Fitting an antibody Fv to a YcgL domain

How can an antibody cover a surface where oily side chains lie beside charged groups and exposed backbone? Burying the oily parts is generally favorable, but a polar group taken out of water needs a new partner. That is the problem posed by this site on the YcgL domain-containing protein AHAT_33570 from Alteromonadaceae.

Target sequence: MFCAVYKSLKKQQTYLYIEKKDDFSPVPASLLELMGAKELVMLVPKRPTKDFASVEINTLEAAFKEQGYYLQLPPPPENYLKQHLAAQAKAKND

Starting Fv: VH: QVQLVQSGAEVKKPGSSVKVSCKASGYTFKKHSMEWVRQAPGQGLEWMGIIVPLLRYTDYNQRFKGRVTITADESTSTAYMELSSLRSEDTAVYYCARSNSRIAFALDLWGQGTLVTVSS VL: DIVMTQTPLSLSVTPGQPASISCRSSQSLLDDDGDTHYHWYLQKPGQSPQLLIYEISNRASGVPDRFSGSGSGTDFTLKISRVEAEDVGVYYCMQSLFGPLTFGQGTKLEIK

A model of the two together, with the target as the first chain:
Amino acid sequence: MFCAVYKSLKKQQTYLYIEKKDDFSPVPASLLELMGAKELVMLVPKRPTKDFASVEINTLEAAFKEQGYYLQLPPPPENYLKQHLAAQAKAKND
Amino acid sequence: QVQLVQSGAEVKKPGSSVKVSCKASGYTFKKHSMEWVRQAPGQGLEWMGIIVPLLRYTDYNQRFKGRVTITADESTSTAYMELSSLRSEDTAVYYCARSNSRIAFALDLWGQGTLVTVSS
Amino acid sequence: DIVMTQTPLSLSVTPGQPASISCRSSQSLLDDDGDTHYHWYLQKPGQSPQLLIYEISNRASGVPDRFSGSGSGTDFTLKISRVEAEDVGVYYCMQSLFGPLTFGQGTKLEIK
């Protein structure tokens, strides 16, 4: 398994990526409180047949190496939320 | 009802390409990966590749290196497999199959199959 | 690539009698979370493959309890306690832990 993907039920279009299913230990407690209840979206398989990367995979690998999770945020309706959360996680999403 | 419906049978000449579609319904397309498996007449099952639509991640069997492209359109819940530079050995039934991450990536839902015949 | 080796490749069984199919993987299919990425499929004549057993021993929805799976590590077995006419087809084991995904050669089950 490469990672597990969780969707926040409280914050729209907010996804949390972690390397091990149900292991939120790398994630700051304040961030977990902000996300509230979470729904497992999927597990991403770890079955590379050769070295192959996408921009999305490279971003996740870098975040996992640096902090052990990746936070994907929607484009904010206001700059405030984007700026505040960027110090703790990587934005985005489409 | 939960299903995968594939495009119809095709007859192709050597050297051409084929693009098979696989439309998902009855489940949330982006919550699953989609895999492609082929079966030559009278033969076993051969994995071709995977797409994870959420991450736009693809990976392919080395046997098809450079000839297979797998894509997905989330807006229509449809996956595609394109095989180029067709040879007679590529005559097979092509399947899409949903990979379910909650059951160790078992292929728990299969399309009906698309026969691709490559003849001169 | 992980090699999945099925035995036998062909089986002819009298209705009501048991059947057993073995599959051996070239490596352990146990992941770090304790899940084993090993599954069985049945392809009935003229049909797509269908999931029969997932994660060694779990029957897929609608699969009769005369089908059972067992095994560990690299050695796995599918058993049919009493073969019925509807069980005819080709049985495949598959591993989903390593890329590329690989299937066994298939075991053709016939009624004699």

Structures and outcomes alike come from computational prediction, and none has been measured. HC and LC mark the binder's heavy and light chains, each numbered sequentially. Every step alters the incumbent, the best design so far, and is compared with it.

Step 1. True or false: the HC p.Asp59Trp variant binds less tightly than the starting design. Prediction: true, far less tightly.

HC Asp59, in CDR-H2, rests against target Thr49 and hydrogen-bonds to its side chain and backbone. Tryptophan is much bulkier and cannot accept those bonds, which may explain why the variant has no reliable modelled pose. The starting design stays.

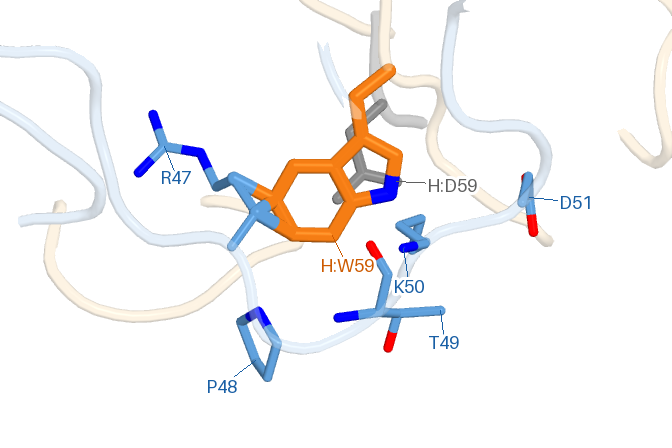
HC p.Asp59Trp near target Pro48, Thr49 and Lys50, with the old side chain gray, the new one orange and target residues blue. Each close-up shows one of several predicted models, with close polar atoms joined by dashes; the description keeps to bonds found in a majority of the models.

Step 2. Does HC p.Ser101Arg with LC p.Phe98Leu give better affinity than the incumbent has? Prediction: no, far poorer affinity.

HC Ser101, in CDR-H3, sits against target Leu43 and hydrogen-bonds to its backbone, while LC Phe98, in CDR-L3, only grazes target Arg47. The variant cannot be placed with confidence. Arginine may be too long here, but this pair does not separate the changes. Neither is kept.

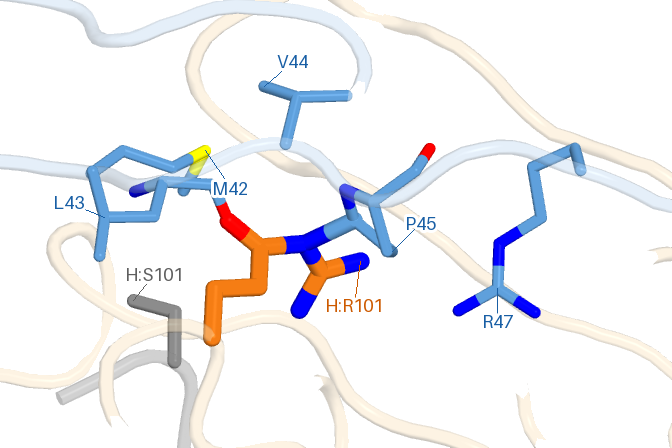
HC p.Ser101Arg beside target Met42, Leu43 and Val44.

Step 3. What do HC p.Lys31Phe and LC p.Tyr38Leu together do to affinity? Prediction: they raise it.

In CDR-H1, HC Lys31 forms a salt bridge with target Glu39, whereas phenylalanine lies against target Tyr15 and Val41. Covering that nonpolar patch plausibly repays the lost charge pair. LC position 38, in CDR-L1, has no stable target contact either way but could contribute indirectly. Both changes carry forward.

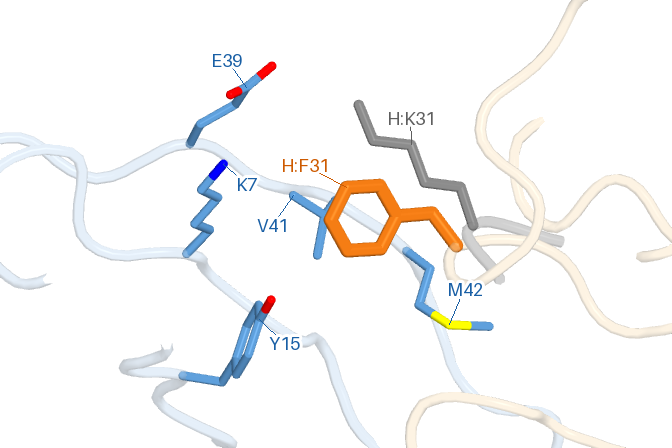
HC p.Lys31Phe with target Tyr15, Glu39 and Val41.

Step 4. Is HC p.Pro53Ile with LC p.Ile56Val expected to increase affinity? Prediction: yes, an increase is expected.

Neither position, in CDR-H2 and CDR-L2 respectively, consistently touches the target before or after. Elsewhere, HC Val52 gains contact with target Pro45, while target Thr49 gains packing from HC Trp47 and a hydrogen bond from the HC Tyr60 backbone. HC Leu54 leaves target Val5. Removing a rigid proline may let the loop settle differently. This pair joins the incumbent.

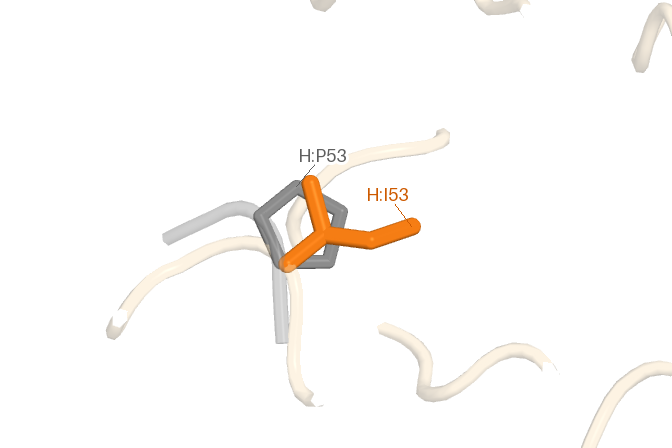
HC p.Pro53Ile, with no target residue near enough to draw.

Step 5. True or false: with HC p.Ser101Arg alone, the Fv binds less tightly than the incumbent. Prediction: true, much less tightly.

Replacing the serine that bonds to the backbone of target Leu43 again leaves no trustworthy pose. Arginine is enough to do the damage here, probably because it cannot fit where a small hydroxyl does. Serine stays.

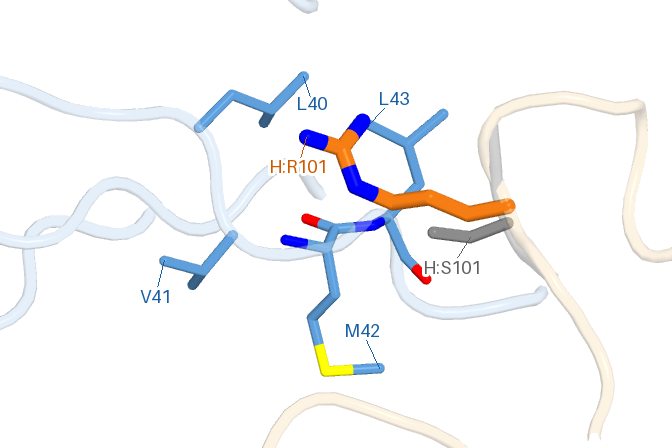
HC p.Ser101Arg laid onto the earlier design's pose, beside target Leu40 through Leu43.

Step 6. Do HC p.Tyr57Ile and LC p.Gly99Ile give better affinity? Prediction: no, much poorer affinity.

HC Tyr57, in CDR-H2, leans on target Ile57, but its shorter replacement only brushes that residue and target Phe52 and Ser54. In CDR-L3, LC Ile99 presses on target Arg47, which glycine scarcely reaches. Despite some gains elsewhere, the salt bridge from HC Glu35 to that arginine disappears. Lost aromatic packing and crowding could both matter, and the pair is dropped.

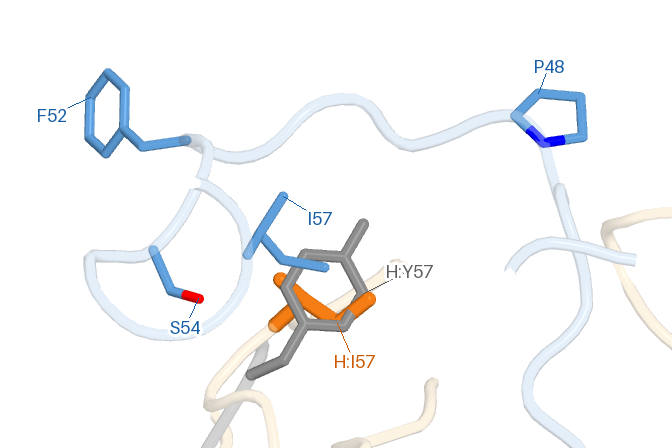
HC p.Tyr57Ile among target Phe52, Ser54 and Ile57.

Step 7. What happens to affinity with LC p.Ser96Glu and LC p.Leu97Asp? Prediction: it falls.

Both original CDR-L3 residues touch target Arg47 lightly. LC Glu96 makes a salt bridge to it, while LC Asp97 has no lasting target contact. HC Lys30 loses its hydrogen bond to target Tyr15, and HC Trp47 leaves target Thr49. The new bridge may not cover the cost of drawing acidic groups out of water. The incumbent stands.

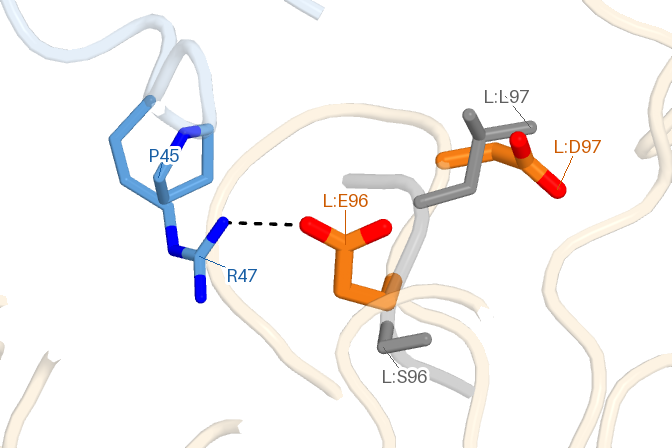
LC p.Ser96Glu and LC p.Leu97Asp near target Pro45 and Arg47.

Step 8. Are HC p.Val52Ile, HC p.Thr58Ala and HC p.Ala104Pro together expected to increase affinity? Prediction: no, a decrease is expected.

In CDR-H2, HC position 52 still meets target Pro45, and HC position 58 still skims target Phe52. The CDR-H3 proline adds packing on target Leu43 and Pro45, but the pose shifts and HC Glu35 loses its bridge to target Arg47. Proline may reshape the loop, though no change is isolated. All are set aside.

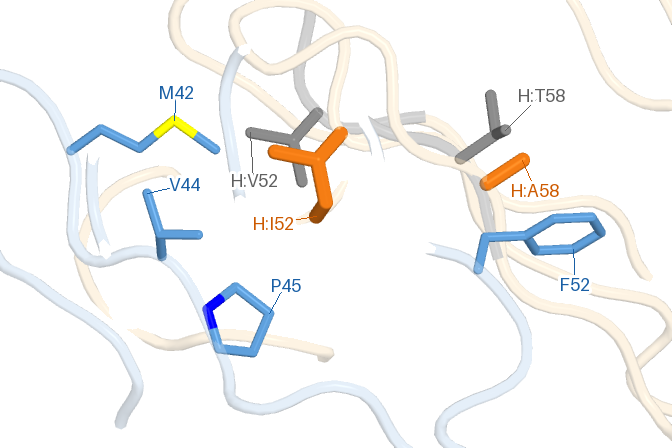
HC p.Val52Ile and HC p.Thr58Ala with target Val44, Pro45 and Phe52.

Step 9. True or false: the HC p.Ser101Asn variant binds less tightly than the incumbent. Prediction: true, it binds less tightly.

Asparagine preserves the packing and backbone hydrogen bond at target Leu43 and also reaches target Met42, so the contacts do not explain the decline. Perhaps even an amide is a tight fit, though it costs less than arginine. Serine is retained.

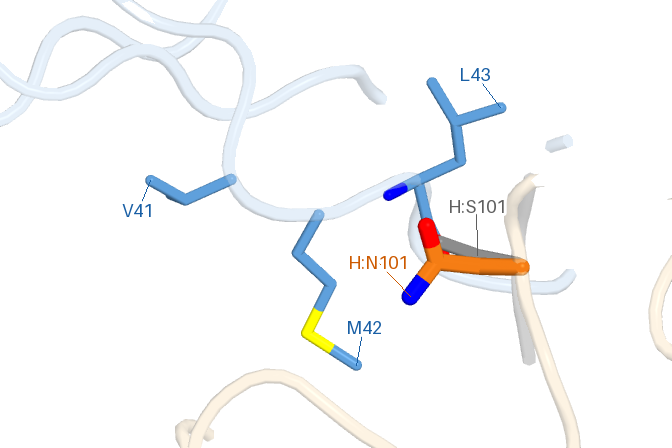
HC p.Ser101Asn alongside target Val41, Met42 and Leu43.

Step 10. Does HC p.Leu55Tyr with LC p.Gly99Trp improve on the incumbent's affinity? Prediction: no, affinity is far poorer.

HC Leu55, in CDR-H2, nestles among target Tyr17, Val44 and Leu60, and LC Gly99 lies at the fringe of target Arg47 through Thr49. No dependable pose emerges for the variant. A large ring could overfill either space, and neither is adopted.

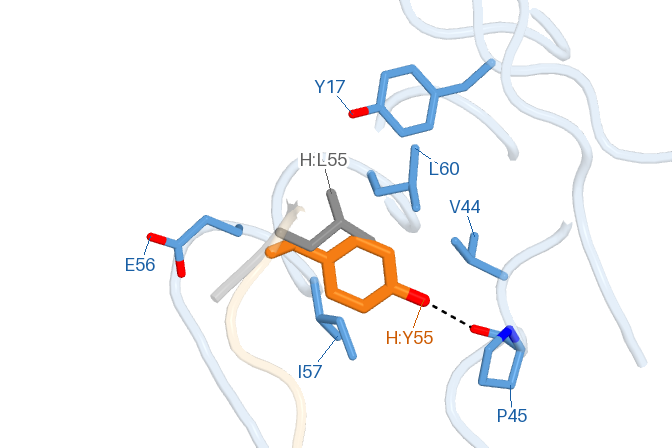
HC p.Leu55Tyr among target Tyr17, Val44 and Leu60.

Step 11. A basic question: what does HC p.Phe31Leu do to affinity? Prediction: it raises it.

Leucine keeps the contact with target Val41 and gives up target Tyr15. Meanwhile, HC Leu55 gains contacts with target Phe2 and Glu56 and a backbone hydrogen bond to target Ser54. A smaller hydrophobic residue may let CDR-H2 seat better, even though HC Lys30 and HC Trp47 lose contacts. This variant becomes the incumbent.

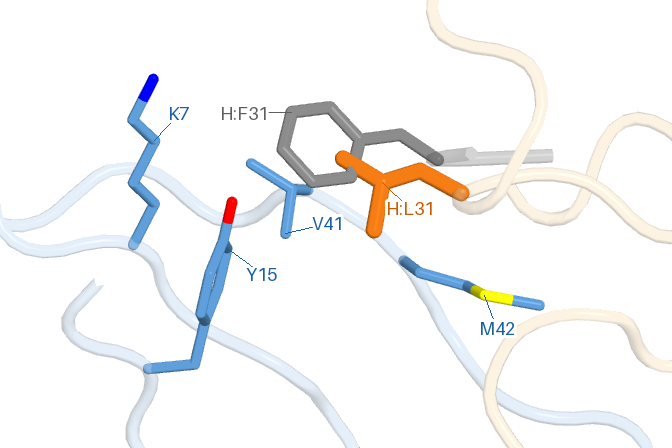
HC p.Phe31Leu near target Tyr15 and Val41.

Step 12. Is HC p.Val52Trp with HC p.Asp59Thr expected to increase affinity? Prediction: no, a large decrease is expected.

HC Val52 rests on target Pro45, while HC Asp59 lies along target Pro48 through Lys50 and hydrogen-bonds to target Thr49. The variant's placement is uncertain. Tryptophan may be too big, and neutral threonine may not reproduce the carboxylate's bonds. The incumbent is unchanged.

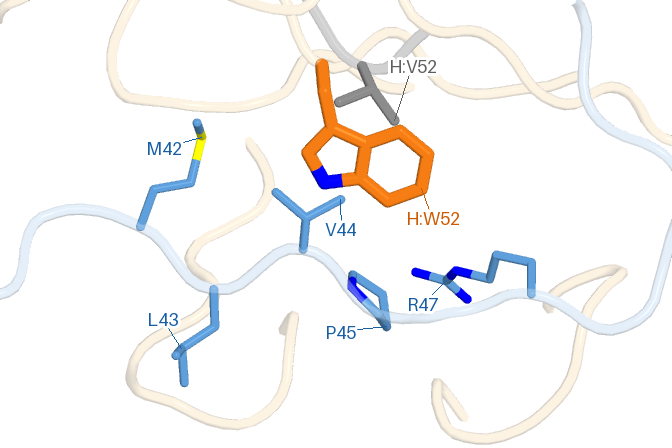
HC p.Val52Trp beside target Met42, Val44 and Pro45.

Step 13. True or false: HC p.Leu54Phe with HC p.Asp59Glu weakens binding. Prediction: true, by a wide margin.

HC Leu54, in CDR-H2, fits against target Val5 and Tyr17, and HC Asp59 holds target Thr49. Each change keeps the general chemistry but adds size, and no convincing pose results. Fit is a likely problem at either position or both. Neither change carries forward.

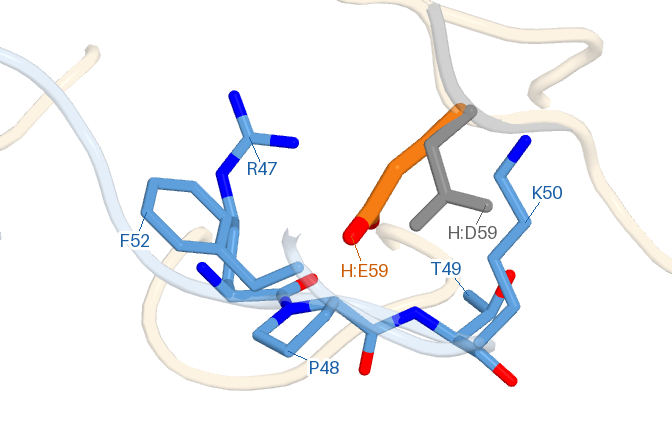
HC p.Asp59Glu laid onto the earlier design's pose, near target Pro48, Thr49 and Lys50.

Step 14. Do HC p.Leu31Phe, HC p.Ser33Ala and HC p.Val52Ile give better affinity than the incumbent has? Prediction: yes, better affinity.

HC Phe31 regains target Tyr15 alongside Val41, and HC Ile52 covers target Val44 as well as Pro45. HC Ala33, in CDR-H1, keeps only a glancing contact with target Met42. Broader nonpolar packing may explain the gain, but credit belongs to the combination: leucine beats phenylalanine in step 11, and the same isoleucine appears in the poorer variant of step 8. All three are kept.

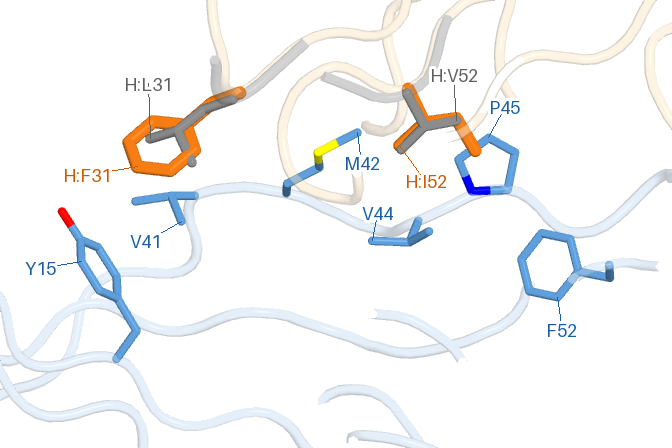
HC p.Val52Ile and HC p.Leu31Phe with target Tyr15, Val41, Val44 and Pro45.

Step 15. What do HC p.Ile52Leu, HC p.Ser101Thr and LC p.Phe98Leu do to affinity? Prediction: they reduce it greatly.

HC Leu52 loses the packing on target Val44 and Pro45 and merely brushes target Phe52. HC Thr101 still bonds to the backbone of target Leu43 but no longer packs there, and LC Leu98 loses a faint contact with target Arg47. HC Leu55 also leaves target Glu56 and Leu60. Altered side-chain branching may upset a close fit, though the blame cannot be divided. The incumbent stays.

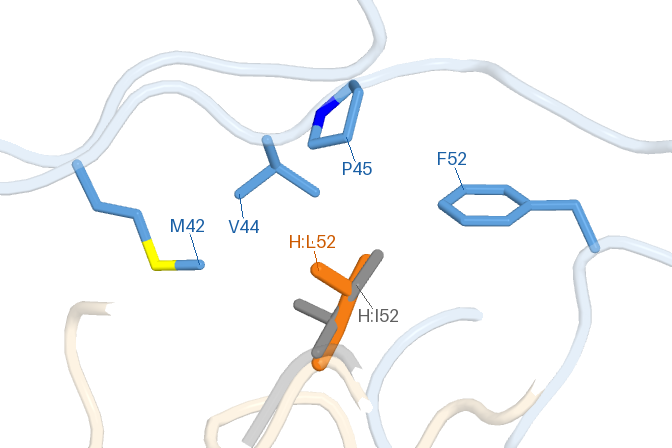
HC p.Ile52Leu near target Val44, Pro45 and Phe52.

The best design overall comes from step 14 and is predicted to bind far better than the start. It carries HC p.Lys31Phe, p.Ser33Ala, p.Val52Ile and p.Pro53Ile, with LC p.Tyr38Leu and p.Ile56Val.

Final Fv: VH: QVQLVQSGAEVKKPGSSVKVSCKASGYTFKFHAMEWVRQAPGQGLEWMGIIIILLRYTDYNQRFKGRVTITADESTSTAYMELSSLRSEDTAVYYCARSNSRIAFALDLWGQGTLVTVSS VL: DIVMTQTPLSLSVTPGQPASISCRSSQSLLDDDGDTHLHWYLQKPGQSPQLLIYEVSNRASGVPDRFSGSGSGTDFTLKISRVEAEDVGVYYCMQSLFGPLTFGQGTKLEIK

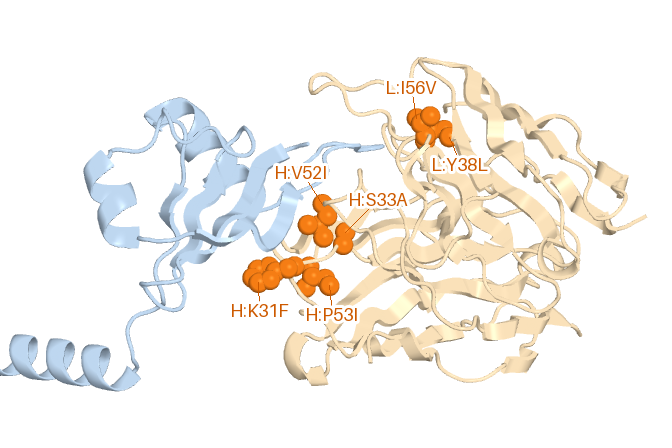
The final complex, with the target pale blue, the binder pale orange and side chains that differ from the start as orange spheres.

The predictions favor a binder with closely fitted hydrophobic side chains, mostly on the heavy chain. Leucine or phenylalanine at HC position 31 covers target Val41. In CDR-H2, HC Ile52 meets target Val44 and Pro45, HC Leu54 and HC Leu55 cover the surface around target Val5, Tyr17 and Leu60, and the ring of HC Tyr57 lies against target Phe52 and Ile57.

They also favor compact polar partners, HC Asp59 for target Thr49 and HC Ser101 for the backbone of target Leu43, with salt bridges retained from HC Glu35 to target Arg47 and from HC Arg56 to target Glu56. The clearest things to avoid are enlarging HC Ser101 and putting tryptophan at HC position 59. Combined changes argue, less directly, against aromatic rings at HC positions 52, 54 and 55, bulk at LC Gly99, and extra acidic residues in CDR-L3.